Interviewer: What chemical problem does this site on the Mammaliicoccus DUF4268 domain-containing protein pose?

Designer: It mixes aromatic and aliphatic side chains with charges of both signs, across helix and strand. A binder has to cover the oily surface while accommodating its polar neighbours.

Interviewer: The target sequence is: MTSNQKKIYSVFARLFEEFKVSDQRCWLEIDRNKNGIAINFTHWHDSYESNNKWIAIYENHPESFERLKNHMVEVMRGKALIKKGL

The starting minibinder, 71 residues long, is: SRQEAIRRLSEQLAGVRTMDEFAAFLENLGDLLDEMDRNGEEVDASLEALMEAFLETFKEVRPDFREAKAR

Predicted structure:
Amino acid sequence: MTSNQKKIYSVFARLFEEFKVSDQRCWLEIDRNKNGIAINFTHWHDSYESNNKWIAIYENHPESFERLKNHMVEVMRGKALIKKGL
Amino acid sequence: SRQEAIRRLSEQLAGVRTMDEFAAFLENLGDLLDEMDRNGEEVDASLEALMEAFLETFKEVRPDFREAKAR
Repeated sequence: MTSNQKKIYSVFARLFEEFKVSDQRCWLEIDRNKNGIAINFTHWHDSYESNNKWIAIYENHPESFERLKNHMVEVMRGKALIKKGL
Repeated sequence: SRQEAIRRLSEQLAGVRTMDEFAAFLENLGDLLDEMDRNGEEVDASLEALMEAFLETFKEVRPDFREAKAR
């Protein structure tokens, strides 16, 4: 297990605590795919064109972990919508 | 000890049924992983097995958690 893998699991643990208490229509998932461990987050909101948007954290992009975690926390707290390209 | 901590987490994971229990497990797992990263510790076979069991457990509880969240 790499340092990135240890970190992405820790990020998921943090996100799940927020997810558990969030009143937003959202879903948080972690799974292994062809590129390694990934966290997937989906948010349902009428402001989105298709009523939903999703964003992911990939283990091979550790530079994005903190930024995307913080963004997902803001969304789960009802303070932001998902913005791609953060 | 590291092996004792991994054994305790494995037992905790086996007992997980609710989102609260799963979140408590994840907090403990995250604390362990953060400590290991700070100390430069490498993952052994026991921890790898725990992480695979975690992913499998999440798949098993996922429908119930999804239903509970949707309410």

How do they meet?

Designer: Binder helix 2 lies along the target's helical face, while helix 3 also reaches its strands. Every structure and binding outcome here is computed rather than measured.

Interviewer: What does F65W do in the first round?

Designer: It is predicted to be harmless, and the start remains the working design. This helix 3 position trades contact with target Phe16 for target Trp27, apparently an even exchange of aromatic partners.

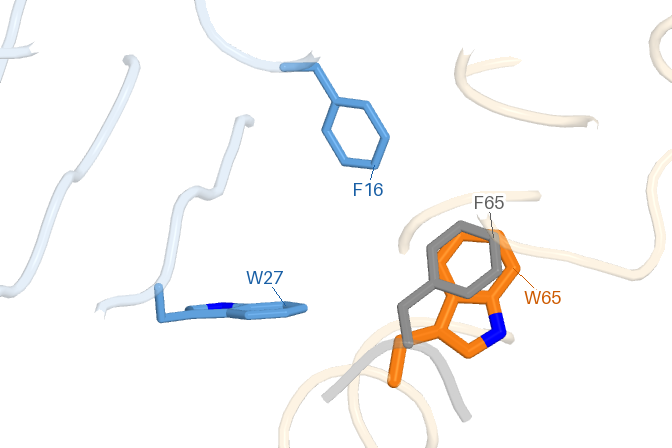
F65W is shown near target Phe16 and Trp27, with the old side chain gray, the new one orange and target residues blue. Only one of the repeated predictions is pictured each time, with dashes for its possible hydrogen bonds; only those that persist from model to model count as bonds in the text.

Interviewer: And D37E together with K69I?

Designer: The pair underperforms in silico. On helix 2, Glu37 keeps the hydrogen bond to target Ser3 and adds salt bridges to target Lys6 and Lys7. On helix 3, Lys69 donates hydrogen bonds to the target backbone at Phe19 and Ser22, whereas isoleucine only grazes target Arg25. That loss is the likelier cause, though this round cannot separate the mutations.

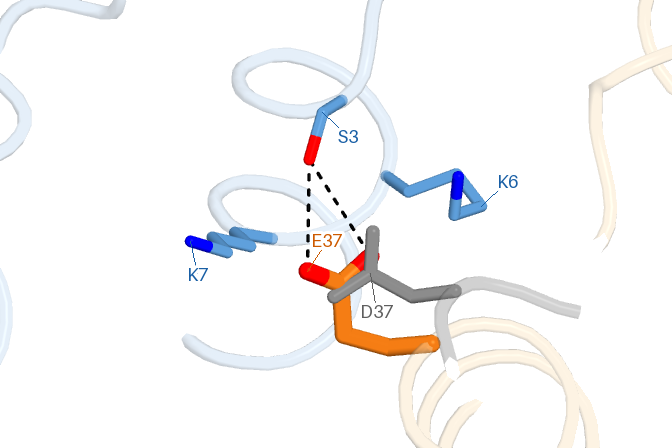
D37E is shown with target Ser3, Lys6 and Lys7.

Interviewer: How does M19H fare on helix 2?

Designer: It is disfavored by the calculation. Methionine rests against target Phe16, Phe19 and Lys20, and histidine loses Phe19. A flexible, nonpolar chain probably suits this aromatic patch better than a polar ring.

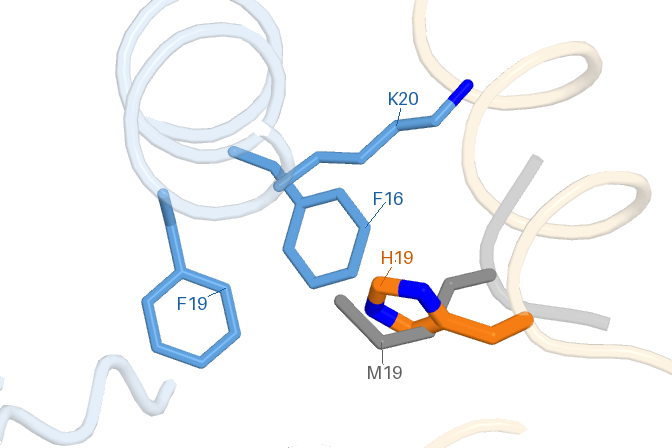
M19H appears beside target Phe16, Phe19 and Lys20.

Interviewer: What about L26W, further along that helix?

Designer: It is predicted to be very harmful. Leucine nestles among target Phe12, Ala13 and Phe16. The tryptophan variant cannot be placed reliably, so crowding by the larger ring is only an inference.

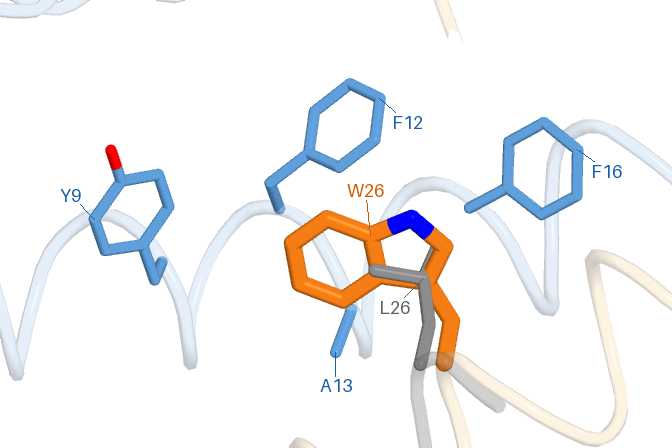
L26W is shown with target Tyr9, Phe12, Ala13 and Phe16.

Interviewer: What comes of E52D on helix 3?

Designer: It outperforms in silico and enters the working design. Either acid forms a salt bridge with target Arg32, but binder Leu55 now touches that arginine too. The shorter side chain may hold it closer to the binder.

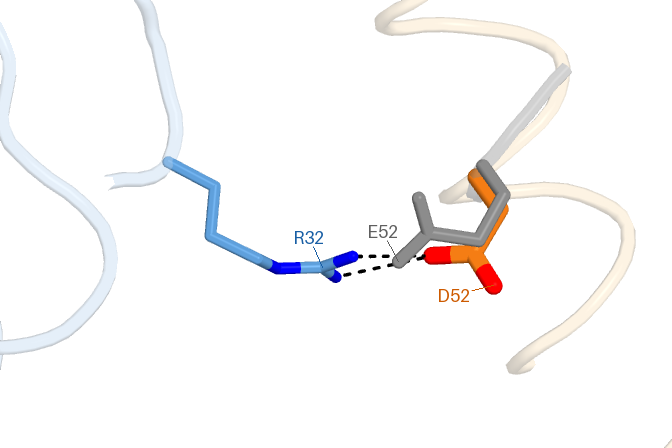
E52D appears next to target Arg32.

Interviewer: And R62N on the same helix?

Designer: The mutation is predicted to be harmful. Arginine lies against target Trp27 and Glu29, pairing with the latter's charge. Short, neutral asparagine retains only Trp27, which suggests that reaching the acid matters.

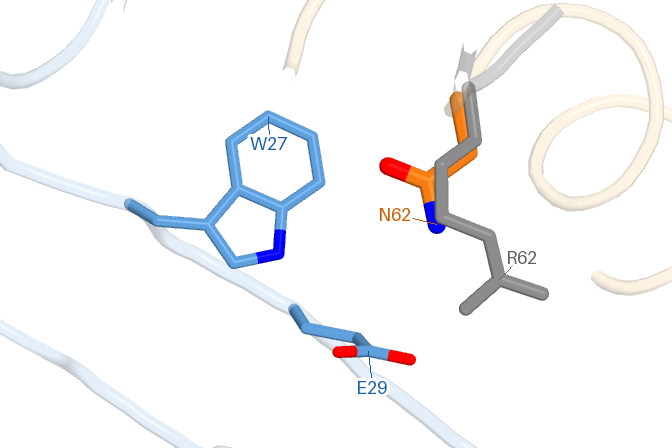
R62N is shown with target Trp27 and Glu29.

Interviewer: How does F65H compare with the working design?

Designer: It underperforms by a wide margin in silico. Phe65 only brushes target Trp27 in this model, and histidine makes fuller contact. However, binder Arg66 loses its packing against Trp27, as does binder Glu48 against target Met1. Greater polarity may be the trouble, but the local contacts don't explain so large a drop.

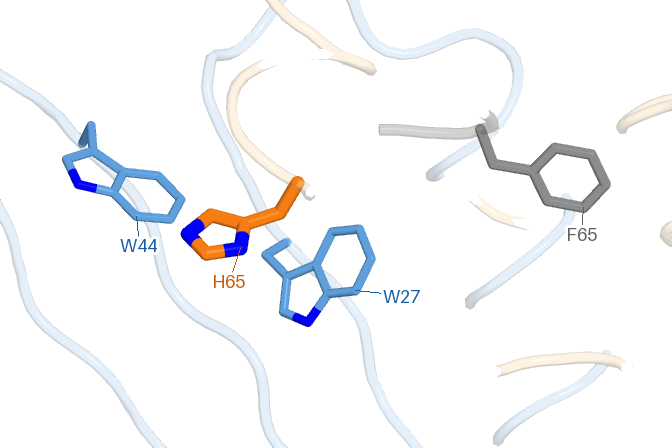
F65H appears near target Trp27 and Trp44, with the old binder laid onto the new pose.

Interviewer: What happens with K59N?

Designer: It is disfavored by the calculation. This helix 3 lysine forms a salt bridge with target Asp31. Asparagine still touches that acid and hydrogen-bonds to the backbone of target Ile30, but binder Arg62 loses its hold on target Trp27 and Glu29. The cost may lie partly in that disturbed neighbour.

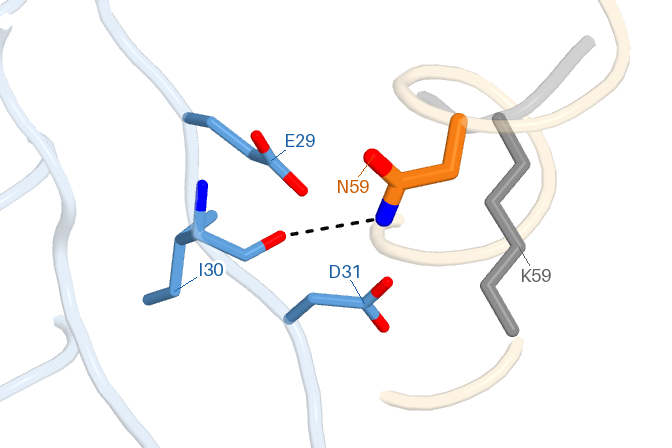
K59N is shown with target Glu29, Ile30 and Asp31.

Interviewer: And M51F, earlier in helix 3?

Designer: It is predicted to be very helpful and joins the working design. Methionine contacts target Met1 and Tyr9, while phenylalanine contacts Gln5 and Tyr9. Binder Val43 and Glu48 also let go of Met1, with Glu48 now hydrogen-bonding to Gln5, and binder Met36 and Asp37 settle against target Lys6. The ring plausibly seats the binder better on the target helix, relying less on the terminal loop.

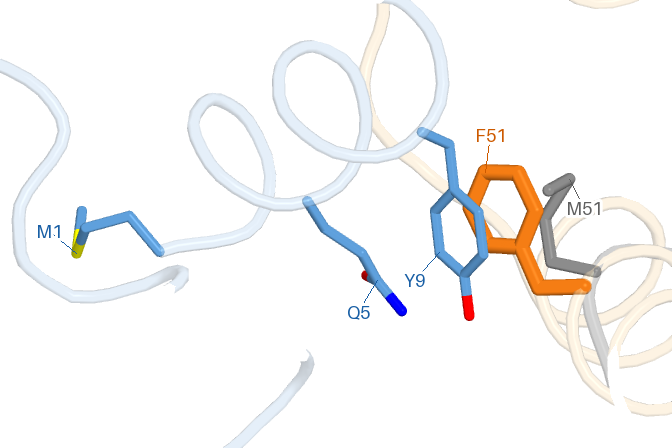
M51F appears among target Met1, Gln5 and Tyr9.

Interviewer: What of the round combining M36E and R62E?

Designer: The combination underperforms in silico. On helix 2, Glu36 replaces methionine's packing against target Lys6 with a salt bridge. Glu62 still touches target Trp27, but puts a negative charge beside target Glu29, where arginine offers a positive one. Repulsion is a reasonable explanation and fits R62N, although neither mutation is isolated.

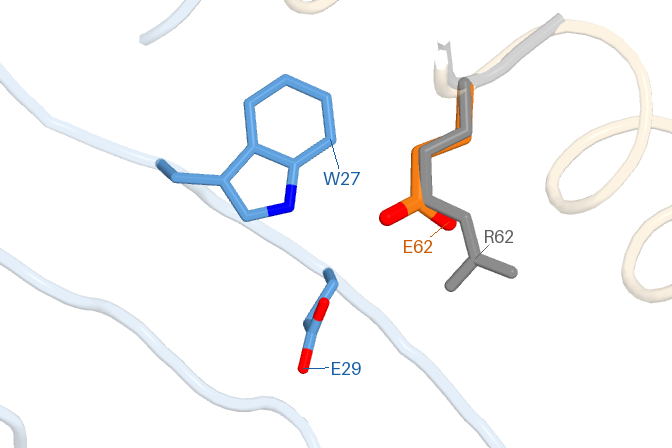
R62E is shown with target Trp27 and Glu29.

Interviewer: How does D37E do alone?

Designer: It is predicted to be harmless, and the working design keeps Asp37. Both acids lie against target Lys6 and Lys7. Glutamate adds salt bridges without evident benefit, perhaps because water competes for these charges. This points toward K69I as the problem in the earlier pair, though the background differs.

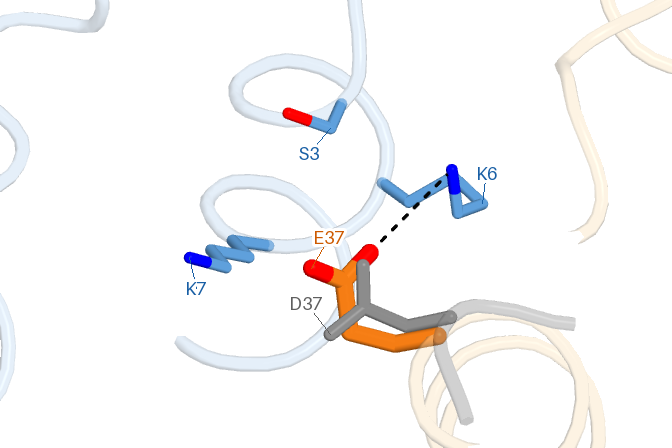
D37E appears beside target Ser3, Lys6 and Lys7.

Interviewer: And K69A?

Designer: The calculation disfavors it. Alanine maintains contact with target Phe19 but cannot supply lysine's hydrogen bond to the backbone of target Ser22. Nonpolar contact alone seems insufficient here.

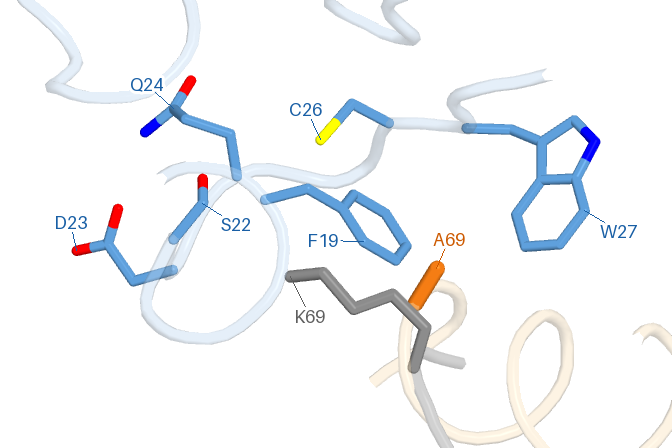
K69A is shown with target residues including Phe19, Ser22 and Trp27.

Interviewer: What do F54L and F65I do together on helix 3?

Designer: They are favored by the calculation, and both are carried forward. Leu54 keeps target Tyr9 but gives up Phe12 and Ile30, while Ile65 adds target Phe19 to Phe16 and Trp27. Binder Phe22 and Phe58 pick up target Phe12. Meanwhile, binder Lys59 loses its salt bridge, and binder Arg62 its packing against target Glu29. Nonpolar repacking may outweigh those losses, but neither mutation can take the credit alone.

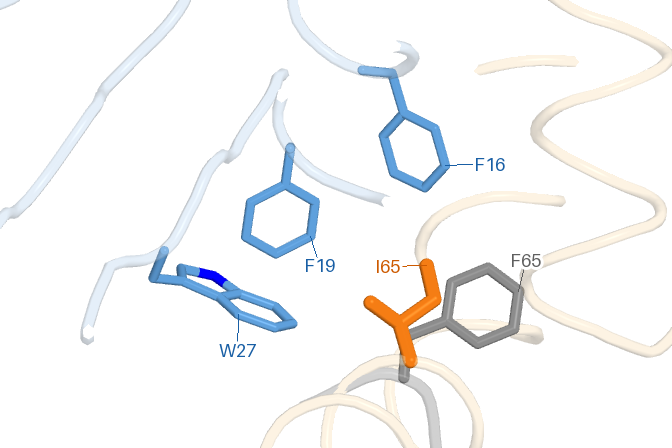
F65I appears among target Phe16, Phe19 and Trp27.

Interviewer: What about F58L on that helix?

Designer: It underperforms in silico. Phenylalanine presses against target Phe12, Glu29 and Ile30, spanning helix and strand. Leucine hardly reaches them, so it is probably too small for this space.

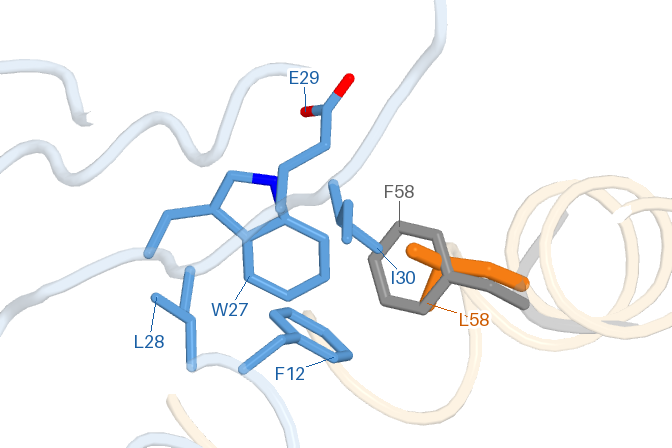
F58L is shown with target residues including Phe12, Glu29 and Ile30.

Interviewer: How does K69F fare?

Designer: It is predicted to be harmful. The ring lies against target Cys26 and Trp44, abandoning lysine's hydrogen bonds to the target backbone at Phe19 and Ser22. Like isoleucine and alanine, it has no side-chain donor, which may be their shared weakness.

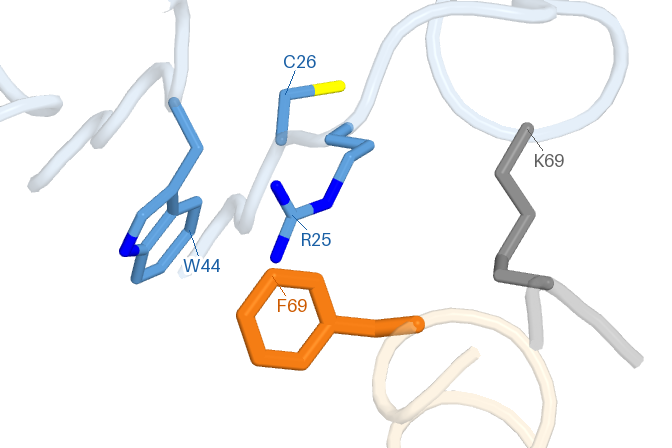
K69F appears near target Arg25, Cys26 and Trp44, with the old binder laid onto the new pose.

Interviewer: And G30W on helix 2?

Designer: It is strongly disfavored by the calculation. The glycine's backbone hydrogen-bonds to target Arg14, an approach that probably leaves little room for a bulky ring. The variant has no trustworthy modelled arrangement, so that explanation remains tentative.

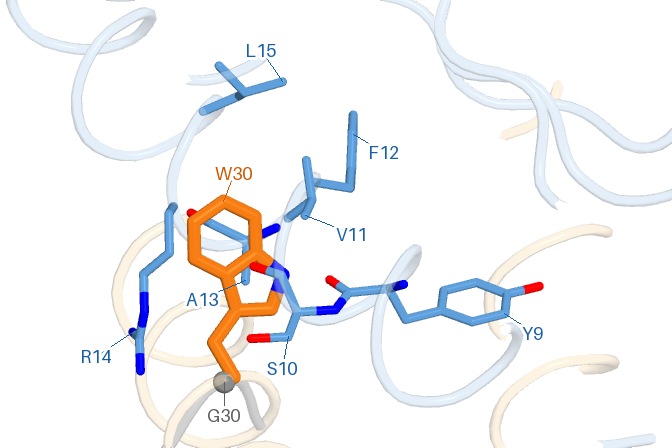
G30W is shown near target Ser10, Ala13 and Arg14, with the variant laid onto the earlier design's pose.

Interviewer: Which design ranks highest overall?

Designer: The one carrying M51F, E52D, F54L and F65I. It far outperforms the start in silico, and its interface is predicted with confidence.

Its sequence is: SRQEAIRRLSEQLAGVRTMDEFAAFLENLGDLLDEMDRNGEEVDASLEALFDALLETFKEVRPDIREAKAR

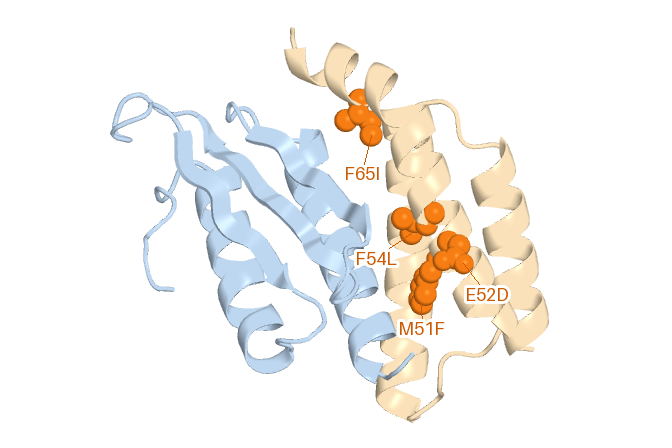
The final complex is shown with the target pale blue, the binder pale orange and side chains that differ from the start as orange spheres.

Interviewer: What does this target want from a binder?

Designer: The predictions favor a nonpolar core with carefully matched sizes. On binder helix 2, that means Met19 and Leu26 against the target's phenylalanines, with tiny Gly30 where the chains draw close. On helix 3, it means Phe51 against target Gln5 and Tyr9, and Phe58 between target Phe12 and Ile30. Binder Leu54 and Ile65 are favored as a pair.

Around that core, they favor a short acid at binder position 52 for target Arg32, arginine at 62 for target Glu29, and lysine at 69 for the target backbone. Lysine is preferred to asparagine at 59, although its salt bridge is absent from the final model, and either acid serves at 37. They disfavor tryptophan at 26 or 30, histidine at 19 or 65, leucine at 58, loss of the positive charge at 62, and nonpolar replacements at 69.